# Mutating a minibinder against a eukaryotic peptidylprolyl isomerase

Target peptidylprolyl isomerase: MVERETQAEMDRGVTIENRSGGDGKTFPKKGDKVTIHYVGTLLDGTQFDSSRDRNDPFVTEIGVGKVIKGWDEGVPQLSVGERATLVATPDYAYGSRGFPPVIPANSTLKFDVELISIN

Starting minibinder: SIERVLELIRKVRREGSDEAARELLEEFERFEEEVKRRGFSPEVREKFEELKELIRFFVRIFLEEPELTLKAHILRNRAEKVAEEIVEALRQ

Backbone model:
């Protein structure tokens, strides 16, 4: 067993897949405003939202609880220009309650995100 | 009217103001009375009930839990889609 991979998996709430691009050096800090394109899907592939469909990138402070925990922990690991899939467990998303009618209870969510800019 | 409701959903996106969100709720309530009076098809009524839940939920989160920015954003986007579907259904 590769212990480093196990420690990343023991963070447990979000994993980062399919990483591409990015400048490799400019990362968000807690409280930064980030501009993000995203496509959100349930595990079964059902799309529940897309900023790309509306050409409407999302702007938020990161690391401060304005978004799901999966974004607050996952997005700071991306550099500017990077695209990745964040896979957030329910505890790192909307939990056992979800938020019907949009997100069912106990949903693992996938977000195809692109970090467009910081500040 | 549903077109005005849709316009106000988009206004909240552009302006992000409490005033715009309250205006949206007020206009939706006027549209709700029109729906009761007119007796729309089952399809339109089903979409209306979904829109009702979404707008009330969105306005509550936007005004009372403004730090939950992603949740409000997702709710508004779904409400906009449903409102667009109602506009399309009524043009039929």
């Amino acid at each position: 067993m590769v212990e480093r991979e196990t420690q990343a998996e023991m963070d447990r709430g979000v994993t980062i897949e399919n990483r591409s691009g990015g400048d490799g050096k400019t990362f968000p800090k807690k409280g930064d405003k980030v501009t993000i394109h995203y496509v959100g899907t349930l595990l079964d592939g059902t799309q529940f939202d897309s900023s790309r469909d509306r050409n409407d990138p999302f702007v938020t402070e990161i690391g401060v609880g304005k978004v799901i925990k999966g974004w607050d922990e996952g997005v700071p690991q991306l550099s500017v220009g990077e695209r990745a899939t964040l896979v957030a467990t329910p505890d790192y998303a909307y939990g056992s309650r979800g938020f019907p009618p949009v997100i069912p209870a106990n949903s693992t969510l996938k977000f195809d995100v692109e970090l467009i800019s910081i500040n | 009217s549903i077109e005005r409701v849709l316009e106000l959903i988009r206004k909240v996106r552009r302006e992000g103001s409490d005033e715009a969100a309250r205006e949206l709720l007020e206009e939706f309530e006027r549209f709700e009375e029109e729906v009761k009076r007119r007796g729309f098809s089952p399809e339109v009524r089903e979409k209306f009930e979904e829109l009702k839940e979404l707008i009330r939920f969105f306005v509550r989160i936007f005004l009372e839990e403004p730090e939950l920015t992603l949740k409000a954003h997702i709710l508004r986007n779904r409400a906009e889609k449903v409102a667009e579907e109602i506009v399309e259904a009524l043009r039929q």

Every structure and binding outcome here came from prediction rather than measurement.

## Candidate 1: K71E+L75N

In binder helix 4, K71 rested against target Y94 and F99, and L75 also touched F99. With K71E+L75N, predicted binding was much weaker than for the starting design, which remained the parent sequence.

E71 hydrogen-bonded to target Y94, but N75 only grazed the surface, and binder T69 lost its hydrogen bonds to target T60 and K66. Losing leucine's nonpolar contact was a plausible cost, although the mutations were not separated.

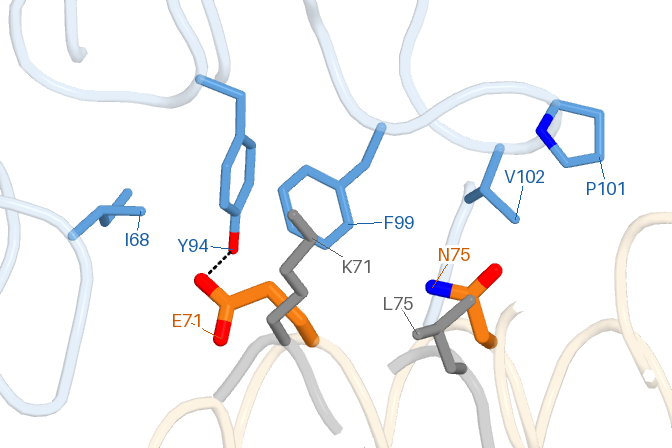
K71E+L75N near target Y94 and F99, with old side chains in gray, new ones in orange and target residues in blue. In every panel, a dashed line is a polar contact in that particular model; the description keeps to bonds found in a majority of the models.

## Candidate 2: R13E+F57V

Binder R13, in helix 1, formed a salt bridge with target D56, while F57, in helix 3, lay against target F99. The calculation disfavored R13E+F57V.

Neither new residue held a steady target contact. Glutamate could not replace arginine as a partner for an acid, and valine was probably too short to reach F99.

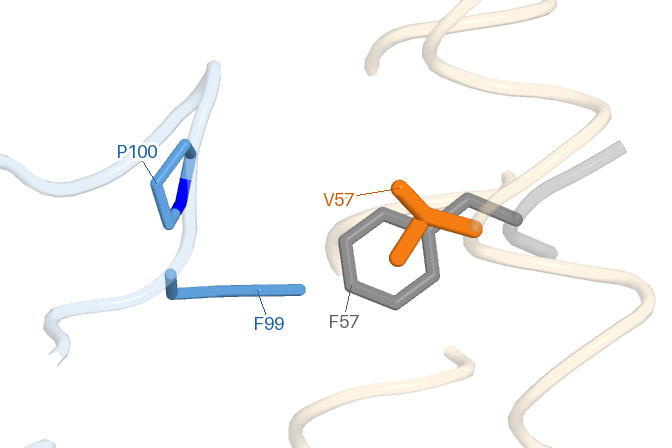
F57V beside target F99 and P100.

## Candidate 3: L75E+K81E

On binder helix 4, L75 contacted target F99 and K81 brushed target R54. Turning both into glutamate was expected to hurt greatly.

The binder could no longer be placed reliably, leaving no contacts to interpret. A charge against the ring of F99 may have been costly, consistent with the earlier polar replacement of L75.

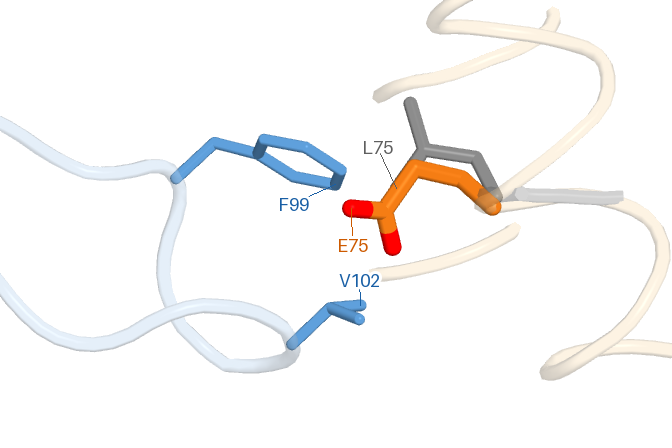
L75E, overlaid on the parent sequence's pose, near target F99 and V102.

## Candidate 4: K71W+H73Y

Larger aromatics replaced binder K71, which touched target Y94 and F99, and H73, which met target Y38 and F58 from the same helix. The pair was strongly disfavored by the calculation.

No dependable binding arrangement emerged. One or both rings may have been too bulky for a site already lined with aromatics.

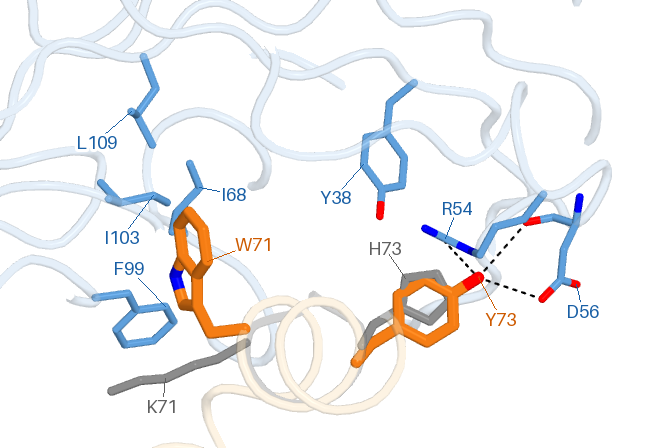
K71W+H73Y among target Y38, R54, I68 and F99.

## Candidate 5: L70I+K81S

Binder L70, in helix 4, nestled among target F58, V67 and W71, with a backbone hydrogen bond to K66. Binder K81 only skimmed target R54. L70I+K81S made predicted binding far weaker.

I70 touched target Y38 and F58 but lost leucine's other contacts, and neighboring T69 lost its bond to target T60. S81 did hydrogen-bond to target R54. Isoleucine branches closer to the backbone than leucine, which probably suited this pocket poorly.

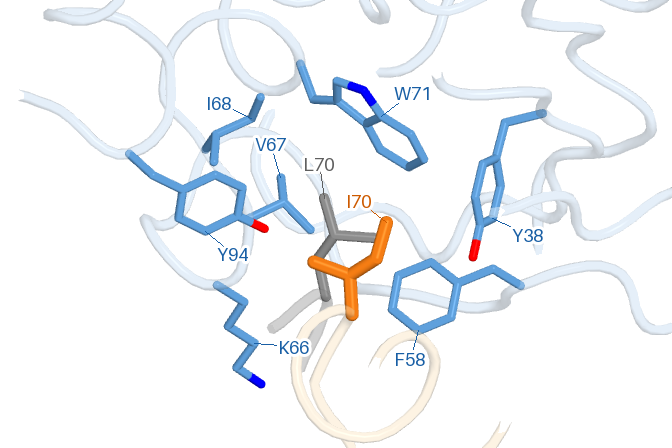
L70I amid target Y38, F58, V67 and W71.

## Candidate 6: E46R+F57Y

Both mutations fell in binder helix 3, where E46 had no lasting target contact and F57 leaned on target F99. Predicted binding was about the same, so the starting design stayed the parent sequence.

R46 found no partner and Y57 still met F99, suggesting that the added hydroxyl mattered little.

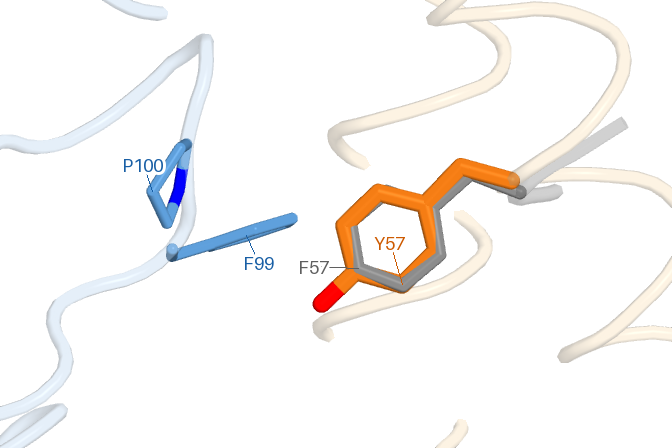
F57Y next to target F99 and P100.

## Candidate 7: E50V+T69D

Binder E50, in helix 3, made no steady target contact. T69, in helix 4, hydrogen-bonded to target T60 and the backbone of K66. The calculation favored E50V+T69D, and it became the parent sequence.

D69 kept the T60 bond and the backbone pairing with K66 while adding contact with target F58. Binder R78 gained a hydrogen bond to the backbone of target F48. Since V50 stayed out of contact, an acid near target K66 was the likelier explanation, though neither mutation was tested alone.

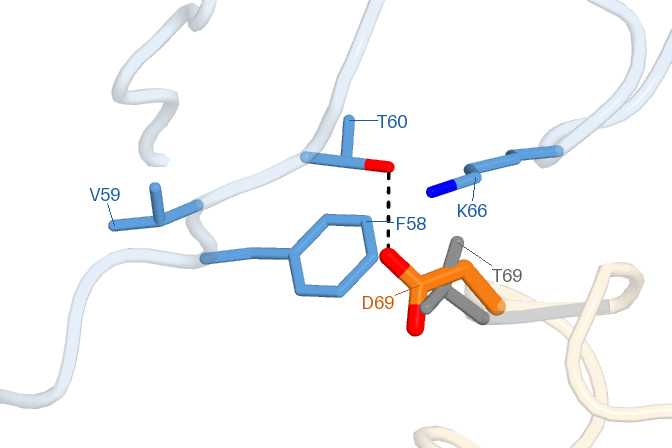
T69D with target F58, T60 and K66.

## Candidate 8: K71D

Aspartate replaced binder K71, which lay against target Y94 and F99. This single mutation was expected to help and was carried forward.

D71 retained both contacts and hydrogen-bonded to Y94. Binder L70 now reached target I68, and binder I74 traded target F48 for V102. The short hydrogen-bond acceptor apparently seated the helix better, outweighing the loss of binder R13's salt bridge to target D56.

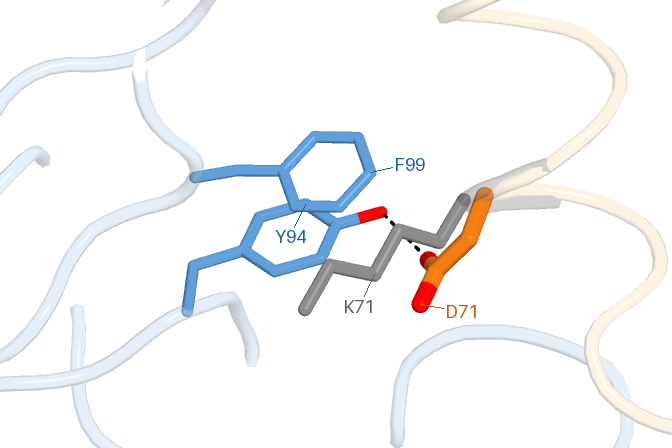
K71D beside target Y94 and F99.

## Candidate 9: R13M+E67L

Binder R13 still touched target D56, and E67, in the loop before helix 4, grazed target G65 and K66. Predicted binding was much weaker with R13M+E67L than with the parent sequence.

The binder's placement became uncertain, so contacts offered no explanation. Both mutations removed a charge near an oppositely charged target residue, which may have mattered.

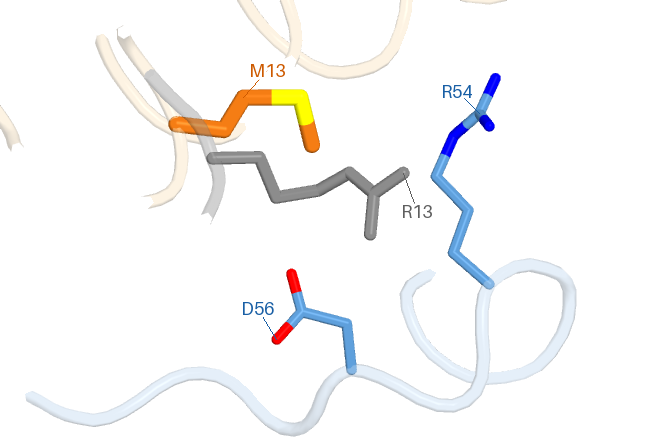
R13M near target R54 and D56.

## Candidate 10: E67D+H73M

This candidate shortened binder E67, at the fringe of target G65 and K66, and put methionine in place of H73, which touched target Y38 and F58. The calculation showed no clear preference, and neither was adopted.

D67 remained peripheral. M73 kept the F58 contact, which perhaps sufficed at this position.

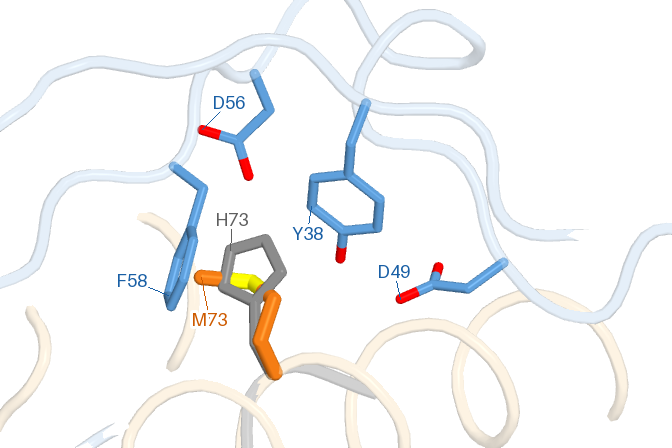
H73M near target Y38 and F58.

## Candidate 11: E46R+E67D

Binder E46 lacked a steady target partner, and E67 lightly touched target G65 and K66. E46R+E67D left predicted binding essentially unchanged, and the parent sequence stood.

R46 again made no lasting contact, while D67 formed a salt bridge with target K66. Competition from water often limits what such surface pairs contribute.

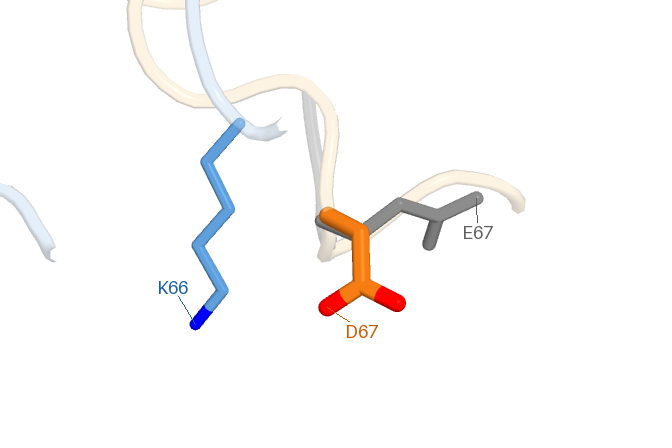
E67D alongside target K66.

## Candidate 12: D69E+D71Q

Binder D69 contacted target F58, T60 and K66, while D71 hydrogen-bonded to target Y94 and touched F99. Lengthening both through D69E+D71Q was expected to hurt.

E69 gained a salt bridge with K66 but left F58, and Q71 lost the Y94 hydrogen bond. Among other shifts, binder R76 lost its salt bridge to target D56. The shorter aspartates probably fitted more closely.

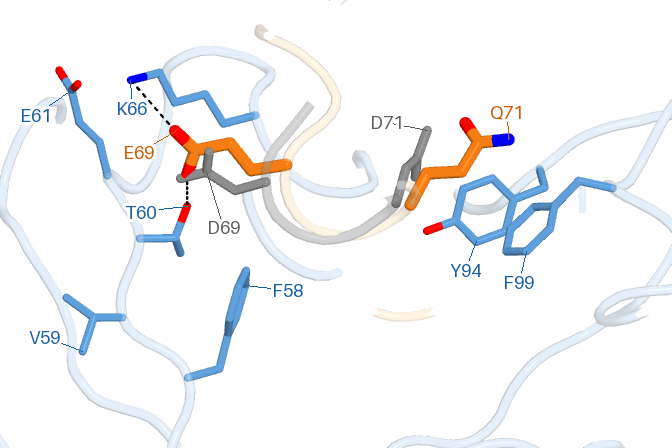
D69E+D71Q with target F58, T60, K66, Y94 and F99.

## Candidate 13: E26R

E26R reversed a charge in binder helix 2, away from the target. Predicted binding hardly moved, and the mutation was not kept. R26 was also out of reach, the likely reason.

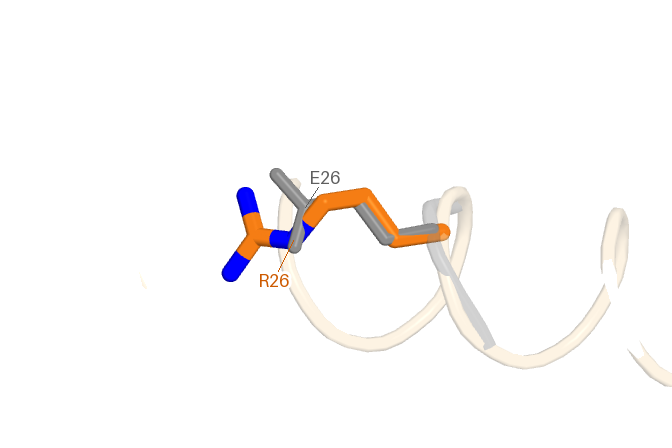
E26R, with no target residue close enough to draw.

## Candidate 14: L68I+E84A

Binder loop residue L68 brushed target K66, and E84, in helix 4, formed a salt bridge with target R54. The calculation heavily disfavored L68I+E84A.

I68 remained marginal, A84 lost the salt bridge, and binder R76 lost its own with target D56. New contacts elsewhere, including binder R13's restored bridge to D56, evidently did not compensate. The lost charge pairs may have been responsible, or isoleucine may have strained the loop.

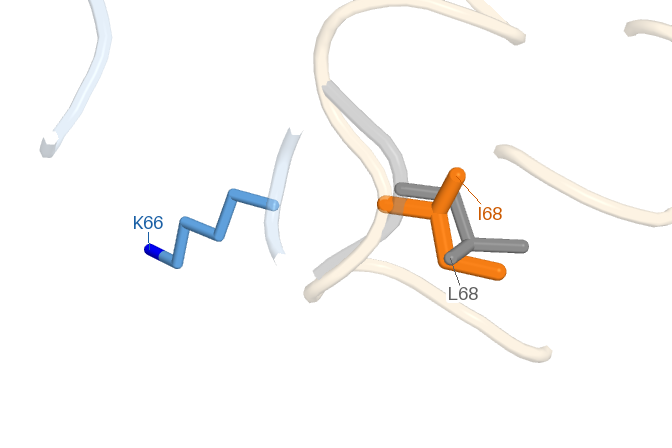
L68I close to target K66.

## Candidate 15: F57K+E67D

Binder F57 rested on target F99, and E67 skimmed target G65 and K66. With F57K+E67D, predicted binding was stronger, and both entered the parent sequence.

K57 kept the F99 contact and hydrogen-bonded to the backbone of target P100, while D67 settled against target K66. Binder I61 also reached F99, and H73 hydrogen-bonded to target Y38. Because earlier pairs containing E67D were neutral, lysine probably contributed more, offering a nonpolar stem with a hydrogen-bonding tip.

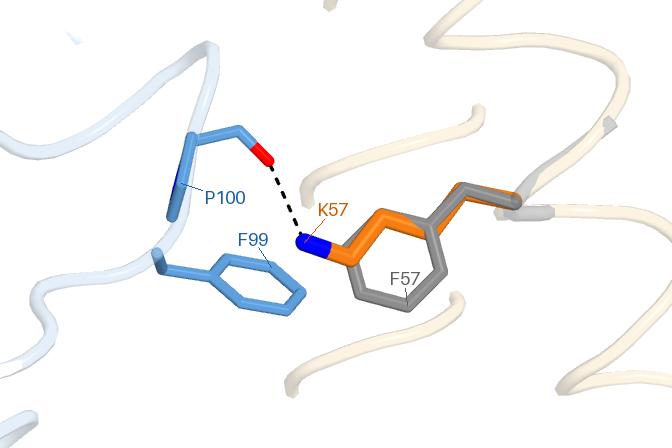
F57K beside target F99 and P100.

## Candidate 16: K57L+R78L

Leucines replaced binder K57 and R78, which hydrogen-bonded to the target backbone at P100 and F48 and touched F99 and V102, respectively. This was expected to hurt severely.

Both leucines made only glancing contact, and binder H73 lost its bond to target Y38. Leucine presumably lacked the reach as well as the hydrogen-bond donors of the residues it replaced.

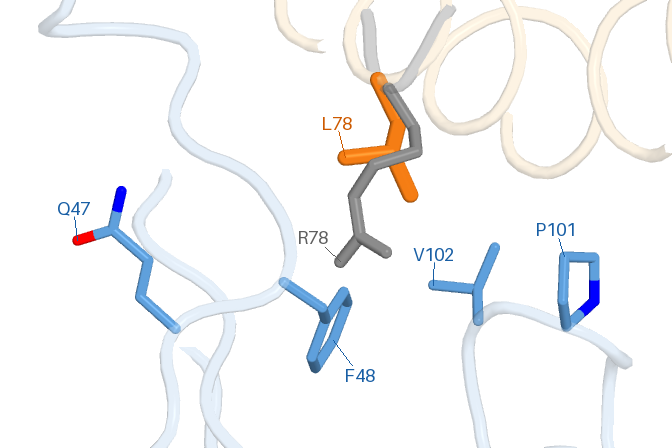
R78L near target F48 and V102.

## Candidate 17: L54A+R78K

Binder L54, in helix 3, touched target P101, while R78 spanned target V102 and the F48 backbone. L54A+R78K was neutral in the calculation and was set aside.

A54 still met P101, and K78 held V102 without the backbone bond. That bond therefore seemed dispensable, although new contacts from binder V50 and E53 to the target's prolines may have compensated.

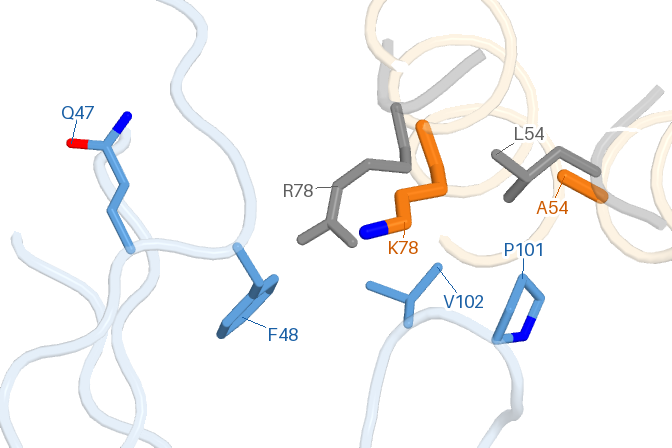
L54A+R78K with target F48, P101 and V102.

## Candidate 18: E53M+H73M

Methionine replaced both binder E53, which lay on target P101, and H73, which bonded to target Y38 and touched F58. Predicted binding stayed level, leaving the parent sequence unchanged.

M53 and M73 preserved the P101 and F58 contacts, and binder I74 reached target Y94. Nonpolar contact may have offset the missing hydrogen bond.

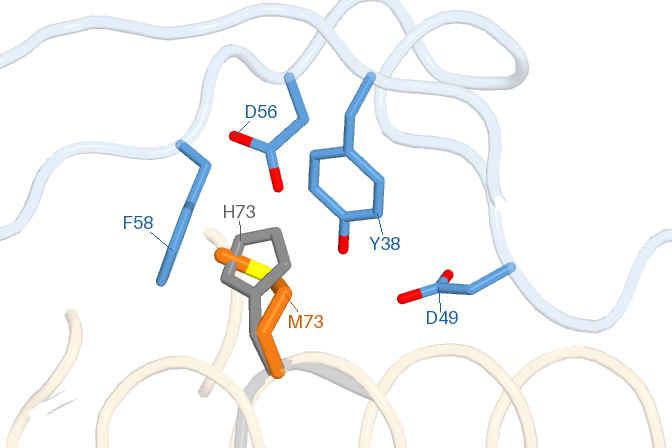
H73M among target Y38, D49, D56 and F58.

## Candidate 19: H73M+R78K

Binder H73 and R78 hydrogen-bonded to target Y38 and the F48 backbone, respectively. The calculation neither favored nor disfavored H73M+R78K, so it was not retained.

Both bonds disappeared, but contacts with target F58 and V102 survived, and binder I74 again met target Y94. Filling these positions appeared more important than either bond.

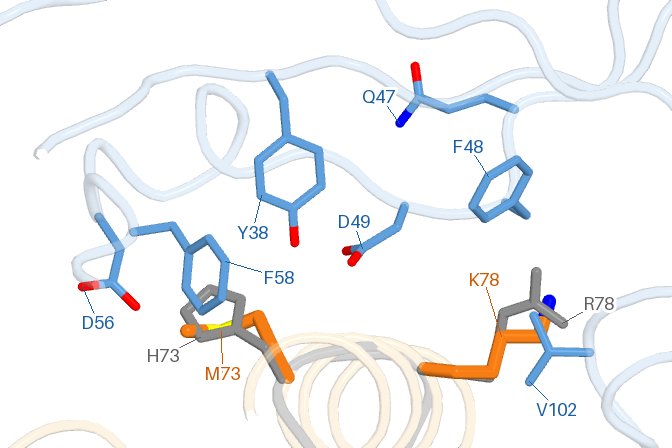
H73M+R78K near target Y38, F48, F58 and V102.

## The final design

Candidate 15 was the best overall, carrying E50V+F57K+E67D+T69D+K71D. Its predicted binding was far stronger than the starting design's, and its interface was modelled with confidence.

Final sequence: SIERVLELIRKVRREGSDEAARELLEEFERFEEEVKRRGFSPEVREKFEVLKELIRKFVRIFLEEPDLDLDAHILRNRAEKVAEEIVEALRQ

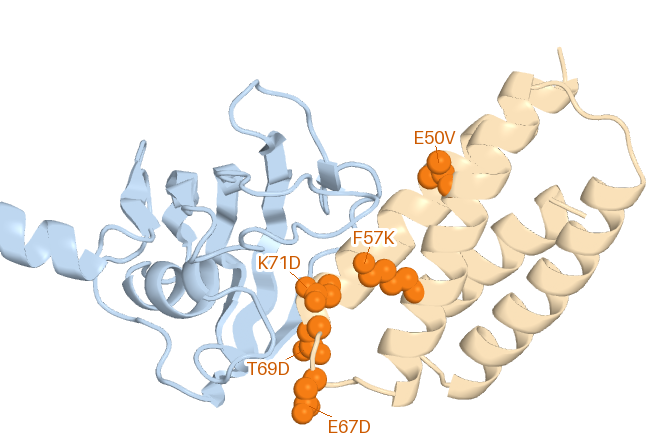
The final complex, with the target in pale blue, the binder in pale orange and the mutated side chains as orange spheres.

## What this target wanted from a binder

The predictions favored an interface carried by binder helix 4. Leucine at 70 filled the pocket of target F58, V67, I68 and W71, while nonpolar I74 and L75 covered target F99. Short aspartates at 69 and 71 hydrogen-bonded to target T60 and Y94, with K71D the only gain isolated by a single mutation. Farther along, binder R76 paired with target D56, N77 bonded to target D49, and E80 and E84 paired with target R54.

On binder helix 3, the favored design used lysine at 57 to span target F99 and the P100 backbone. Elsewhere, binder position 73 accepted histidine or methionine, and 78 accepted arginine or lysine.

The changes to avoid were inferred from paired mutations, so each remained tentative. In the binder, the predictions argued against polar residues at 75, isoleucine at 68 or 70, larger aromatics at 71 and 73, and longer replacements for the aspartates at 69 and 71. They also disfavored short aliphatic side chains at 57 or 78, and removing the positive charge at 13 or the negative charge at 84.